# Antibody Swaps Against a YgiT-Type Zinc Finger Protein

The target was a YgiT-type zinc finger protein from Selenomonas: MKRTLDNEITCMVCGGDAILKYGDYERNGIVHHDFPYWECSQCGEKHYDIDMLIELDEREKKVKATA

The starting antibody Fv, numbered sequentially along each chain, was: VH: DVQLQESGPGLVKPSQSLSLTCTVTGYPITPFNLLNWIRQFPGNKLEWMGYISSSGSTNYNPSLKSRISITRDTSKNQFFLQLNSVTTEDTATYYCAIIFYSYSYWGQGTLVTVSA VL: DIVLTQSPTIMSVSPGEKVTLTCSASSSVNTRFLYWYQQKPGSSPKVWIYSTSNLASGVPARFSGSGSGTSYSLTISSMEAEDAASYFCLQNNKGRFTFGGGTKLELK

Predicted complex (target, then binder):
């Protein structure tokens, strides 16, 4: 089930504001476009949602099965 | 499914170093935000020991800062604890854990006894 | 570091009673990083409540969380036998986590 992502979260590392961004995420030689993450505006730490990473794993399995 | 499993020696002598491995299956550890070590003493008290972040930055409990090192090997999907100069007060069940806002994944825990 | 205090250490409660567990902080806690964990003997801790008031997946609706500043609580509207466990609060302040000392909740 897809959930709505908050535009801003508190950085787990420094307590600053981490802002929702979309960009390329490369894994296993596959580039996923428009992948969501939060980047802290203070320390630069990137935060990825575990549910989204699980979804990527499923997408990559389907690509492999059809290749 | 994300699963964590601690491994390492269950008995360590005083003044030696404690080394533990957390093996993560079901997901690559590179994008996880915080890879933690937590211990639970006899009597049930929990203590956060430290983490290594997705960028490789570490943060440690100040009570342990002079003795602790947390590292990772992303190619093996593992992260590690080293605690130097142990005493009997370091006897505890050691957990590795991934903690993110709404989620936590914990290993089953491994008992480490420090005894002469 | 923020010290989290949970009292009492042991609480005995009859089935059907309302339970309130408290977590007091030495200074203000970020409500987004206030957690409650449940732990049963022989098992690892499990996140029960996150961000002060959100129930983790699979947690029964009889549980709730509230609080702000230095005072937080976990409430069970009606005690059930399966709720007997140890409960710990946890907070993260700028990357520094601290646990409360825990409350063991027993069925009377």
């Amino acid at each position: 089930m897809k959930r709505t992502l908050d535009n801003e979260i508190t950085c787990m590392v420094c307590g600053g504001d981490a802002i929702l961004k979309y960009g390329d995420y490369e894994r296993n030689g596959i580039v996923h476009h428009d992948f969501p993450y939060w980047e802290c505006s203070q320390c630069g730490e990137k935060h990825y949602d575990i549910d989204m990473l699980i979804e990527l794993d499923e997408r990559e399995k389907k690509v492999k099965a059809t290749a | 499914d994300v699963q964590l499993q601690e491994s390492g020696p269950g008995l360590v002598k005083p003044s030696q170093s404690l080394s533990l491995t957390c093996t993560v299956t079901g997901y690559p550890i590179t994008p996880f935000n915080l890879l933690n070590w937590i211990r639970q003493f006899p009597g049930n008290k929990l203590e956060w020991m430290g983490y290594i972040s997705s960028s490789g930055s570490t943060n440690y409990n100040p009570s342990l800062k002079s003795r602790i090192s947390i590292t990772r090997d992303t190619s093996k999907n593992q992260f590690f604890l080293q605690l130097n100069s142990v005493t009997t007060e370091d006897t505890a069940t050691y957990y590795c854990a991934i903690i993110f806002y709404s989620y936590s994944y914990w290993g089953q825990g491994t008992l480490v006894t420090v005894s002469a | 570091d923020i010290v989290l205090t949970q009292s009492p250490t042991i609480m005995s409660v009859s089935p059907g009673e309302k339970v309130t567990l408290t977590c007091s902080a030495s200074s203000s806690v970020n409500t987004r990083f206030l957690y409650w964990y449940q732990q049963k003997p022989g098992s690892s801790p499990k996140v029960w409540i996150y961000s002060t008031s959100n129930l983790a997946s699979g947690v029964p609706a009889r549980f709730s969380g509230s609080g702000s500043g230095t005072s937080y609580s976990l409430t069970i509207s009606s005690m059930e036998a399966e709720d007997a466990a140890s409960y710990f609060c946890l907070q993260n302040n700028k990357g520094r986590f601290t646990f409360g000392g825990g409350t063991k909740l027993e069925l009377k």

All structures and outcomes here came from computation, with no affinity measured.

## 1. VH Leu34

Phenylalanine in place of VH Leu34 was predicted to weaken binding. The leucine in CDR-H1 had rested against target Met12, whereas the mutant could not be placed reliably. A rigid ring may have been too bulky there. The starting antibody remained the working design.

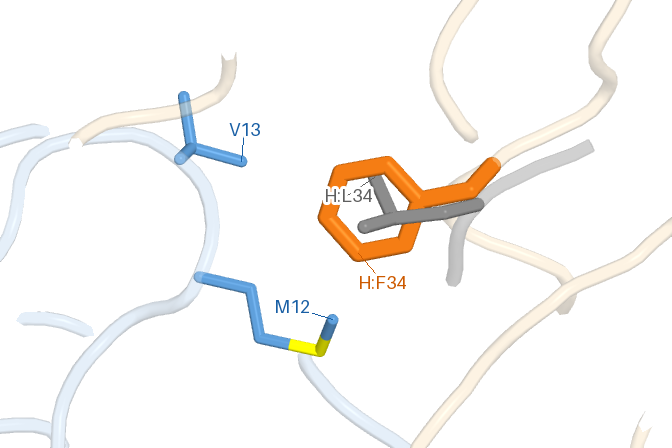
Phenylalanine in place of VH Leu34 near target Met12 and Val13, with the old side chain gray, the new one orange and target residues blue. Only one of the repeated predictions is pictured each time, with dashes for its possible hydrogen bonds; the description keeps to bonds found in a majority of the models.

## 2. VH Tyr101 and VL Lys94

Leucine in place of VH Tyr101, with glutamine in place of VL Lys94, was predicted to be tolerated. The tyrosine had lain against target Ile9 and Met12 and hydrogen-bonded to the Thr10 backbone; leucine only grazed Met12. Glutamine preserved the lysine's contact with target Cys14. The contacts did not explain why the losses cost so little. Neither swap was kept.

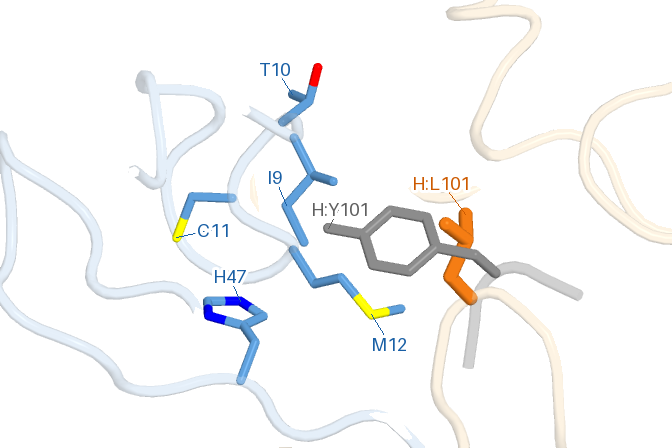
Leucine in place of VH Tyr101 near target Ile9, Thr10 and Met12.

## 3. VH Ser55, VL Lys94 and VL Phe97

Arginine in place of VH Ser55, isoleucine in place of VL Lys94 and tyrosine in place of VL Phe97 together scored below the working design. The original residues had, respectively, hydrogen-bonded to target Glu45, met Cys14 and brushed Met12. No dependable binding arrangement emerged, and no single swap could be blamed.

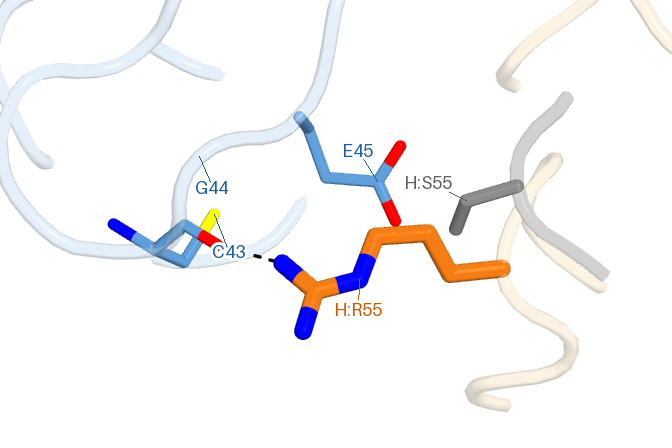
Arginine in place of VH Ser55 near target Cys43, Gly44 and Glu45.

## 4. VL Gly95

With alanine in place of VL Gly95, the antibody was less likely to bind, by the model. Glycine had made backbone-to-backbone hydrogen bonds with target Met12 and Val13. Alanine merely leaned on Val13, and VL Lys94 lost target Cys14. Even a methyl group apparently hindered the close approach of CDR-L3.

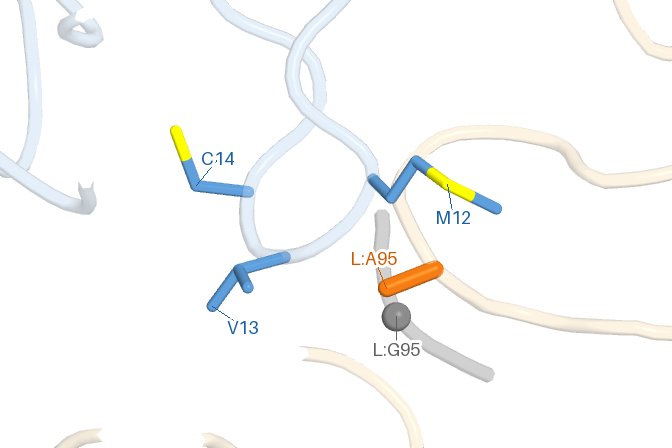
Alanine in place of VL Gly95 near target Met12, Val13 and Cys14.

## 5. VH Ser55 and VL Gly95

Tyrosine in place of VH Ser55, paired with leucine in place of VL Gly95, was predicted to be damaging. Both small residues had supplied hydrogen bonds, and the mutant's position on the target was uncertain. Crowding at VL position 95 would fit the alanine result, although the tyrosine could also have contributed.

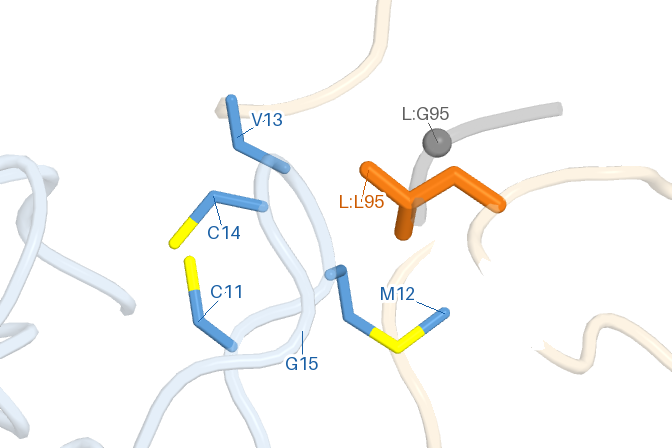
Leucine in place of VL Gly95 near target Met12, Val13 and Cys14.

## 6. VH Pro28, VH Ser57 and VL Phe33

A mutant with leucine in place of VH Pro28, lysine in place of VH Ser57 and leucine in place of VL Phe33 scored above the working design. VH Leu28 settled against target Arg27, which proline had only skimmed. VH Lys57 reached target Val13, where serine had lacked a lasting partner. VL Leu33 retained target Thr10 and Met12 but gave up Cys11.

VH Phe100 also gained target Ile9 and Trp38, though two hydrogen bonds to the target backbone disappeared. Fuller nonpolar packing may have outweighed the losses. All three swaps entered the working design.

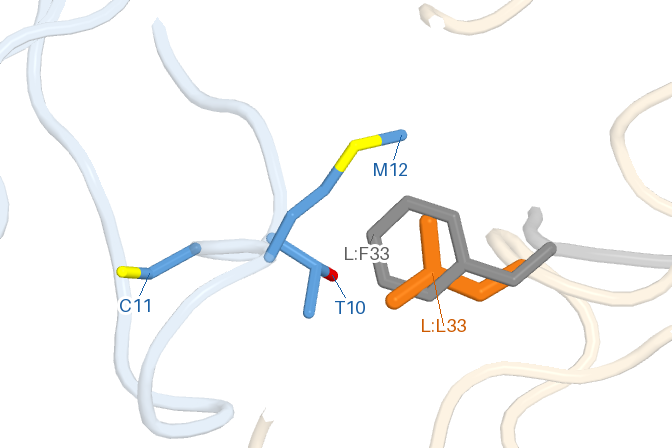
Leucine in place of VL Phe33 near target Thr10, Cys11 and Met12.

## 7. VH Tyr27, VH Ser54 and VL Asn92

Leucine in place of VH Tyr27, phenylalanine in place of VH Ser54 and tyrosine in place of VL Asn92 were predicted to weaken binding greatly. Leucine held target Leu53 and Ile54 but lost Asp57. Phenylalanine forfeited the serine's hydrogen bonds to target Glu45 and Lys46, while tyrosine preserved the bond to the Met12 backbone. VH Phe100 also lost target Ile9, Met12 and Trp38, so both polar and nonpolar losses probably mattered.

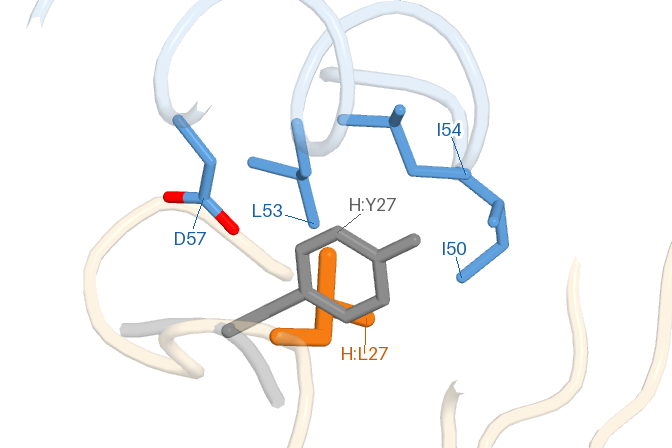
Leucine in place of VH Tyr27 near target Leu53, Ile54 and Asp57.

## 8. VH Ser53, VL Arg32 and VL Asn92

Asparagine in place of VH Ser53, tyrosine in place of VL Arg32 and tyrosine in place of VL Asn92 scored far below the working design. The serine had hydrogen-bonded to target Glu45, the arginine to Thr10 and the original asparagine to the Met12 backbone. The arginine's salt bridge with target Glu8 was something neutral tyrosine could not reproduce. With no trustworthy complex, the cause remained unresolved.

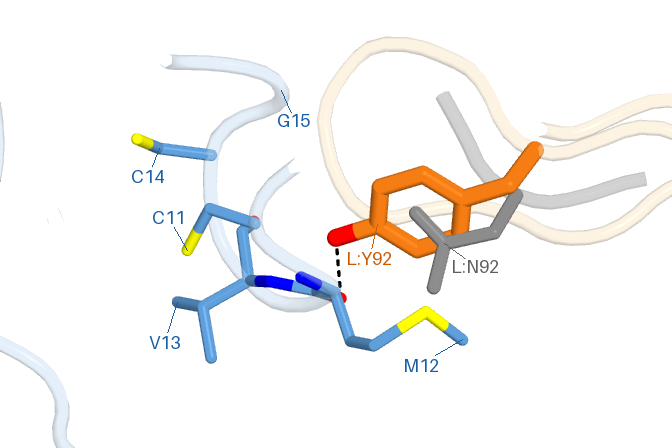
Tyrosine in place of VL Asn92 near target Met12, Val13 and Cys14.

## 9. VH Phe32 and VL Tyr35

Isoleucine in place of VH Phe32, together with aspartate in place of VL Tyr35, was predicted to be advantageous. Neither residue at VH position 32 touched the target consistently, and aspartate dropped the tyrosine's faint contact with target Met12. The contacts offered no explanation for the gain. Both swaps were carried forward.

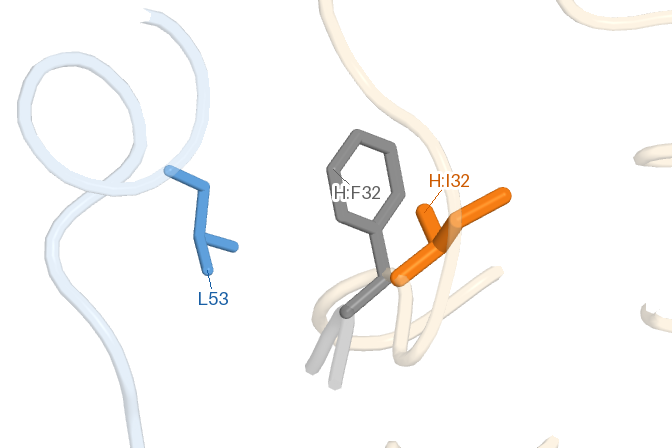
Isoleucine in place of VH Phe32 near target Leu53.

## 10. VH Leu28

Proline in place of VH Leu28, restoring the starting residue, was predicted to strengthen binding. By then leucine only grazed target Asp57, and proline made no persistent contact. Neighbouring VH Tyr27, however, came to rest against target Arg27. Proline restricts the backbone and may have helped position that ring. It joined the working design.

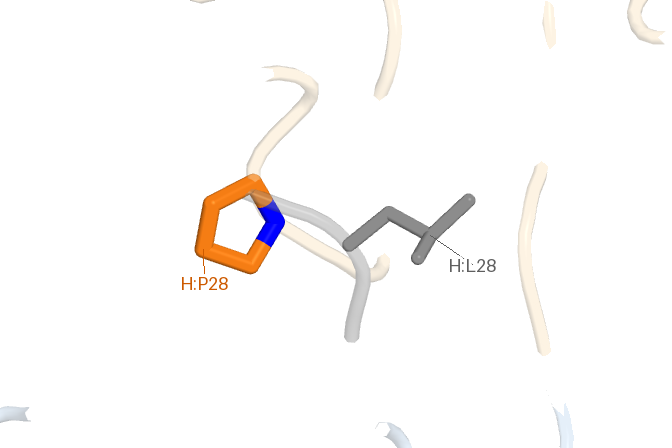
Proline in place of VH Leu28, with the old binder overlaid on the new pose and no target residue close enough to draw.

## 11. VH Pro31 and VH Phe100

Aspartate in place of VH Pro31 and tyrosine in place of VH Phe100 left the antibody much less likely to bind, by the model. Aspartate exchanged the proline's packing against target Tyr48 and Leu53 for a hydrogen bond and contact with Tyr25. Tyrosine kept target Met12 and His47, adding a hydrogen bond to the latter, but lost Ile9 and Trp38. The new polar bonds seemed poor compensation, though the two swaps' effects could not be separated.

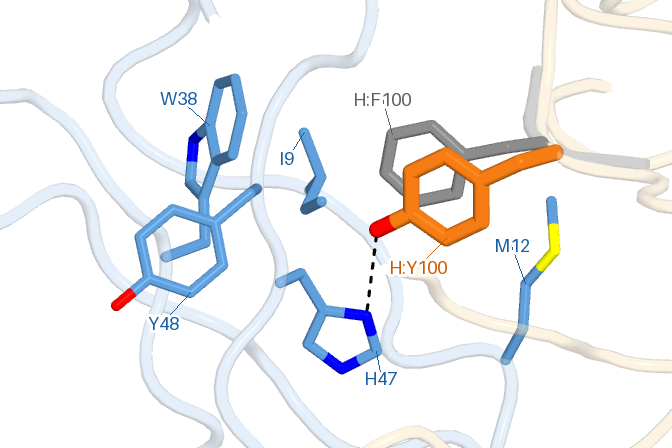
Tyrosine in place of VH Phe100 near target Ile9, Met12, Trp38 and His47.

## 12. VL Leu33

Tyrosine in place of VL Leu33 was predicted to be severely damaging. Like leucine, it lay against target Thr10 and Met12, and it added a hydrogen bond to the Thr10 backbone. Elsewhere, VH Asn33 lost its bond to target His47, and VH Tyr103 lost Asp49, while other contacts formed around Ile50. The larger, polar side chain may have shifted the whole interface, but the contacts did not clearly explain so large a drop.

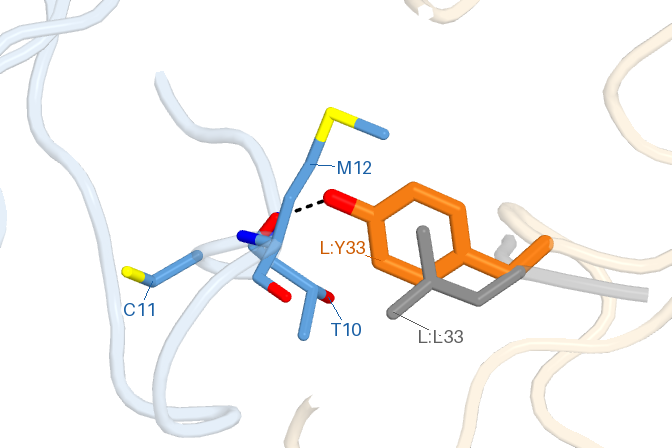
Tyrosine in place of VL Leu33 near target Thr10, Cys11 and Met12.

## 13. VH Pro31

The mutant carrying arginine in place of VH Pro31 scored far below the working design. Arginine kept target Tyr48 but traded Leu53 for Tyr25. VH Tyr27 and Asn33 lost hydrogen bonds to the target, although VL Gly95 regained its own. Together with the aspartate mutant, this suggested that a compact, uncharged proline suited this surface and steadied CDR-H1.

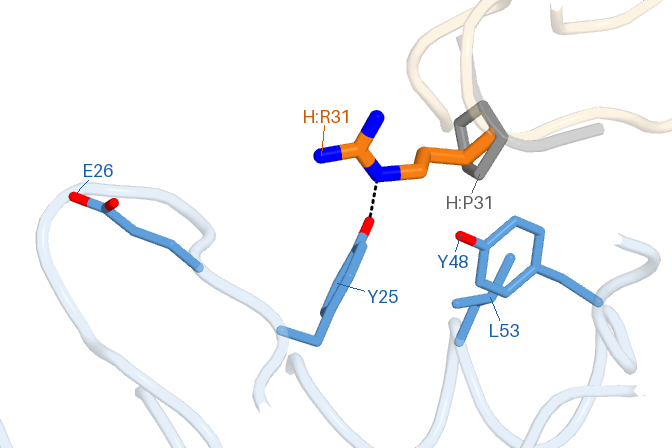
Arginine in place of VH Pro31 near target Tyr25, Tyr48 and Leu53.

## 14. VH Ser53, Ser54 and Tyr103

Aspartate in place of VH Ser53, arginine in place of VH Ser54 and phenylalanine in place of VH Tyr103 were predicted to weaken binding. Both serines had hydrogen-bonded to target Glu45. Arginine formed a salt bridge with it, but aspartate brought a like charge close. Phenylalanine, lacking a hydroxyl, lost the tyrosine's hydrogen bonds to target Asp49 and Asp51. Repulsion and lost bonds plausibly outweighed the salt bridge.

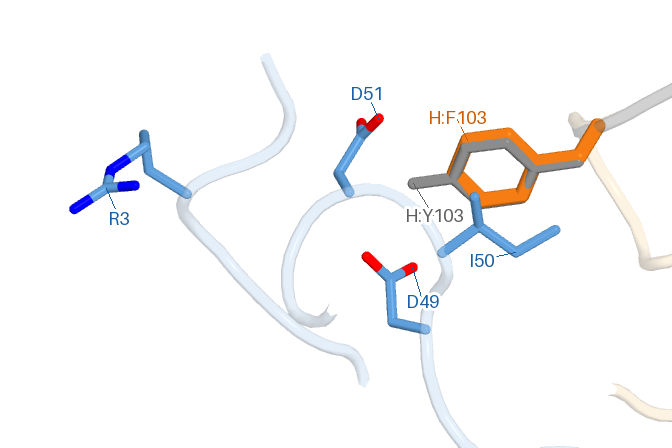
Phenylalanine in place of VH Tyr103 near target Asp49, Ile50 and Asp51.

## 15. VH Phe100

By the model, glutamate in place of VH Phe100 made binding far less likely. The ring in CDR-H3 had nestled among target Ile9, Met12, Trp38 and His47; glutamate only brushed Met12. VH Tyr101 also lost target Thr10 and Met12. As the tyrosine mutant had hinted, this site seemed to prefer a nonpolar occupant.

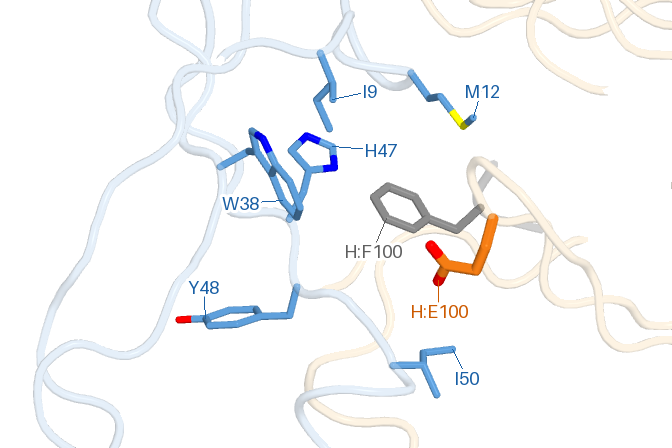
Glutamate in place of VH Phe100 near target Ile9, Met12, Trp38 and His47.

## What the predictions favored

Mutant 10 was the best overall and scored far above the start, with a confidently modelled interface. It retained lysine in place of VH Ser57, isoleucine in place of VH Phe32, leucine in place of VL Phe33 and aspartate in place of VL Tyr35, none of them tested alone.

Its sequence was: VH: DVQLQESGPGLVKPSQSLSLTCTVTGYPITPINLLNWIRQFPGNKLEWMGYISSSGKTNYNPSLKSRISITRDTSKNQFFLQLNSVTTEDTATYYCAIIFYSYSYWGQGTLVTVSA VL: DIVLTQSPTIMSVSPGEKVTLTCSASSSVNTRLLDWYQQKPGSSPKVWIYSTSNLASGVPARFSGSGSGTSYSLTISSMEAEDAASYFCLQNNKGRFTFGGGTKLELK

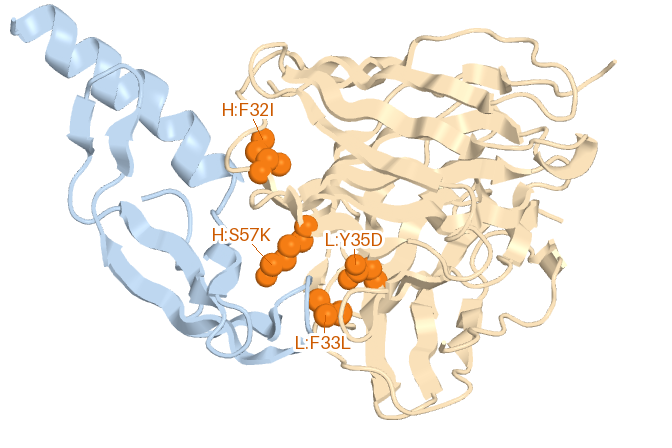
The final complex, with the target pale blue, the binder pale orange and side chains differing from the start as orange spheres.

The predictions favored nonpolar side chains around target Met12: VH Phe100, which also reached Ile9, Trp38 and His47, flanked by VH Leu34 and VL Leu33. VH Tyr27 and Pro31 covered target Leu53, and VL position 95 was best left as glycine.

The target's acidic residues were met by hydrogen-bond donors and positive charges. VH Asn33, Ser53, Ser54, Ser55 and Lys57 surrounded target Glu45, VH Tyr103 engaged Asp49 and Asp51, and VL Arg32 paired with Glu8, although these roles were not tested singly.

The swaps to avoid, by the model, were charged residues at VH positions 31 and 100, phenylalanine at VH 34, tyrosine at VL 33 and, more tentatively, bulky or acidic replacements for the VH serines facing target Glu45.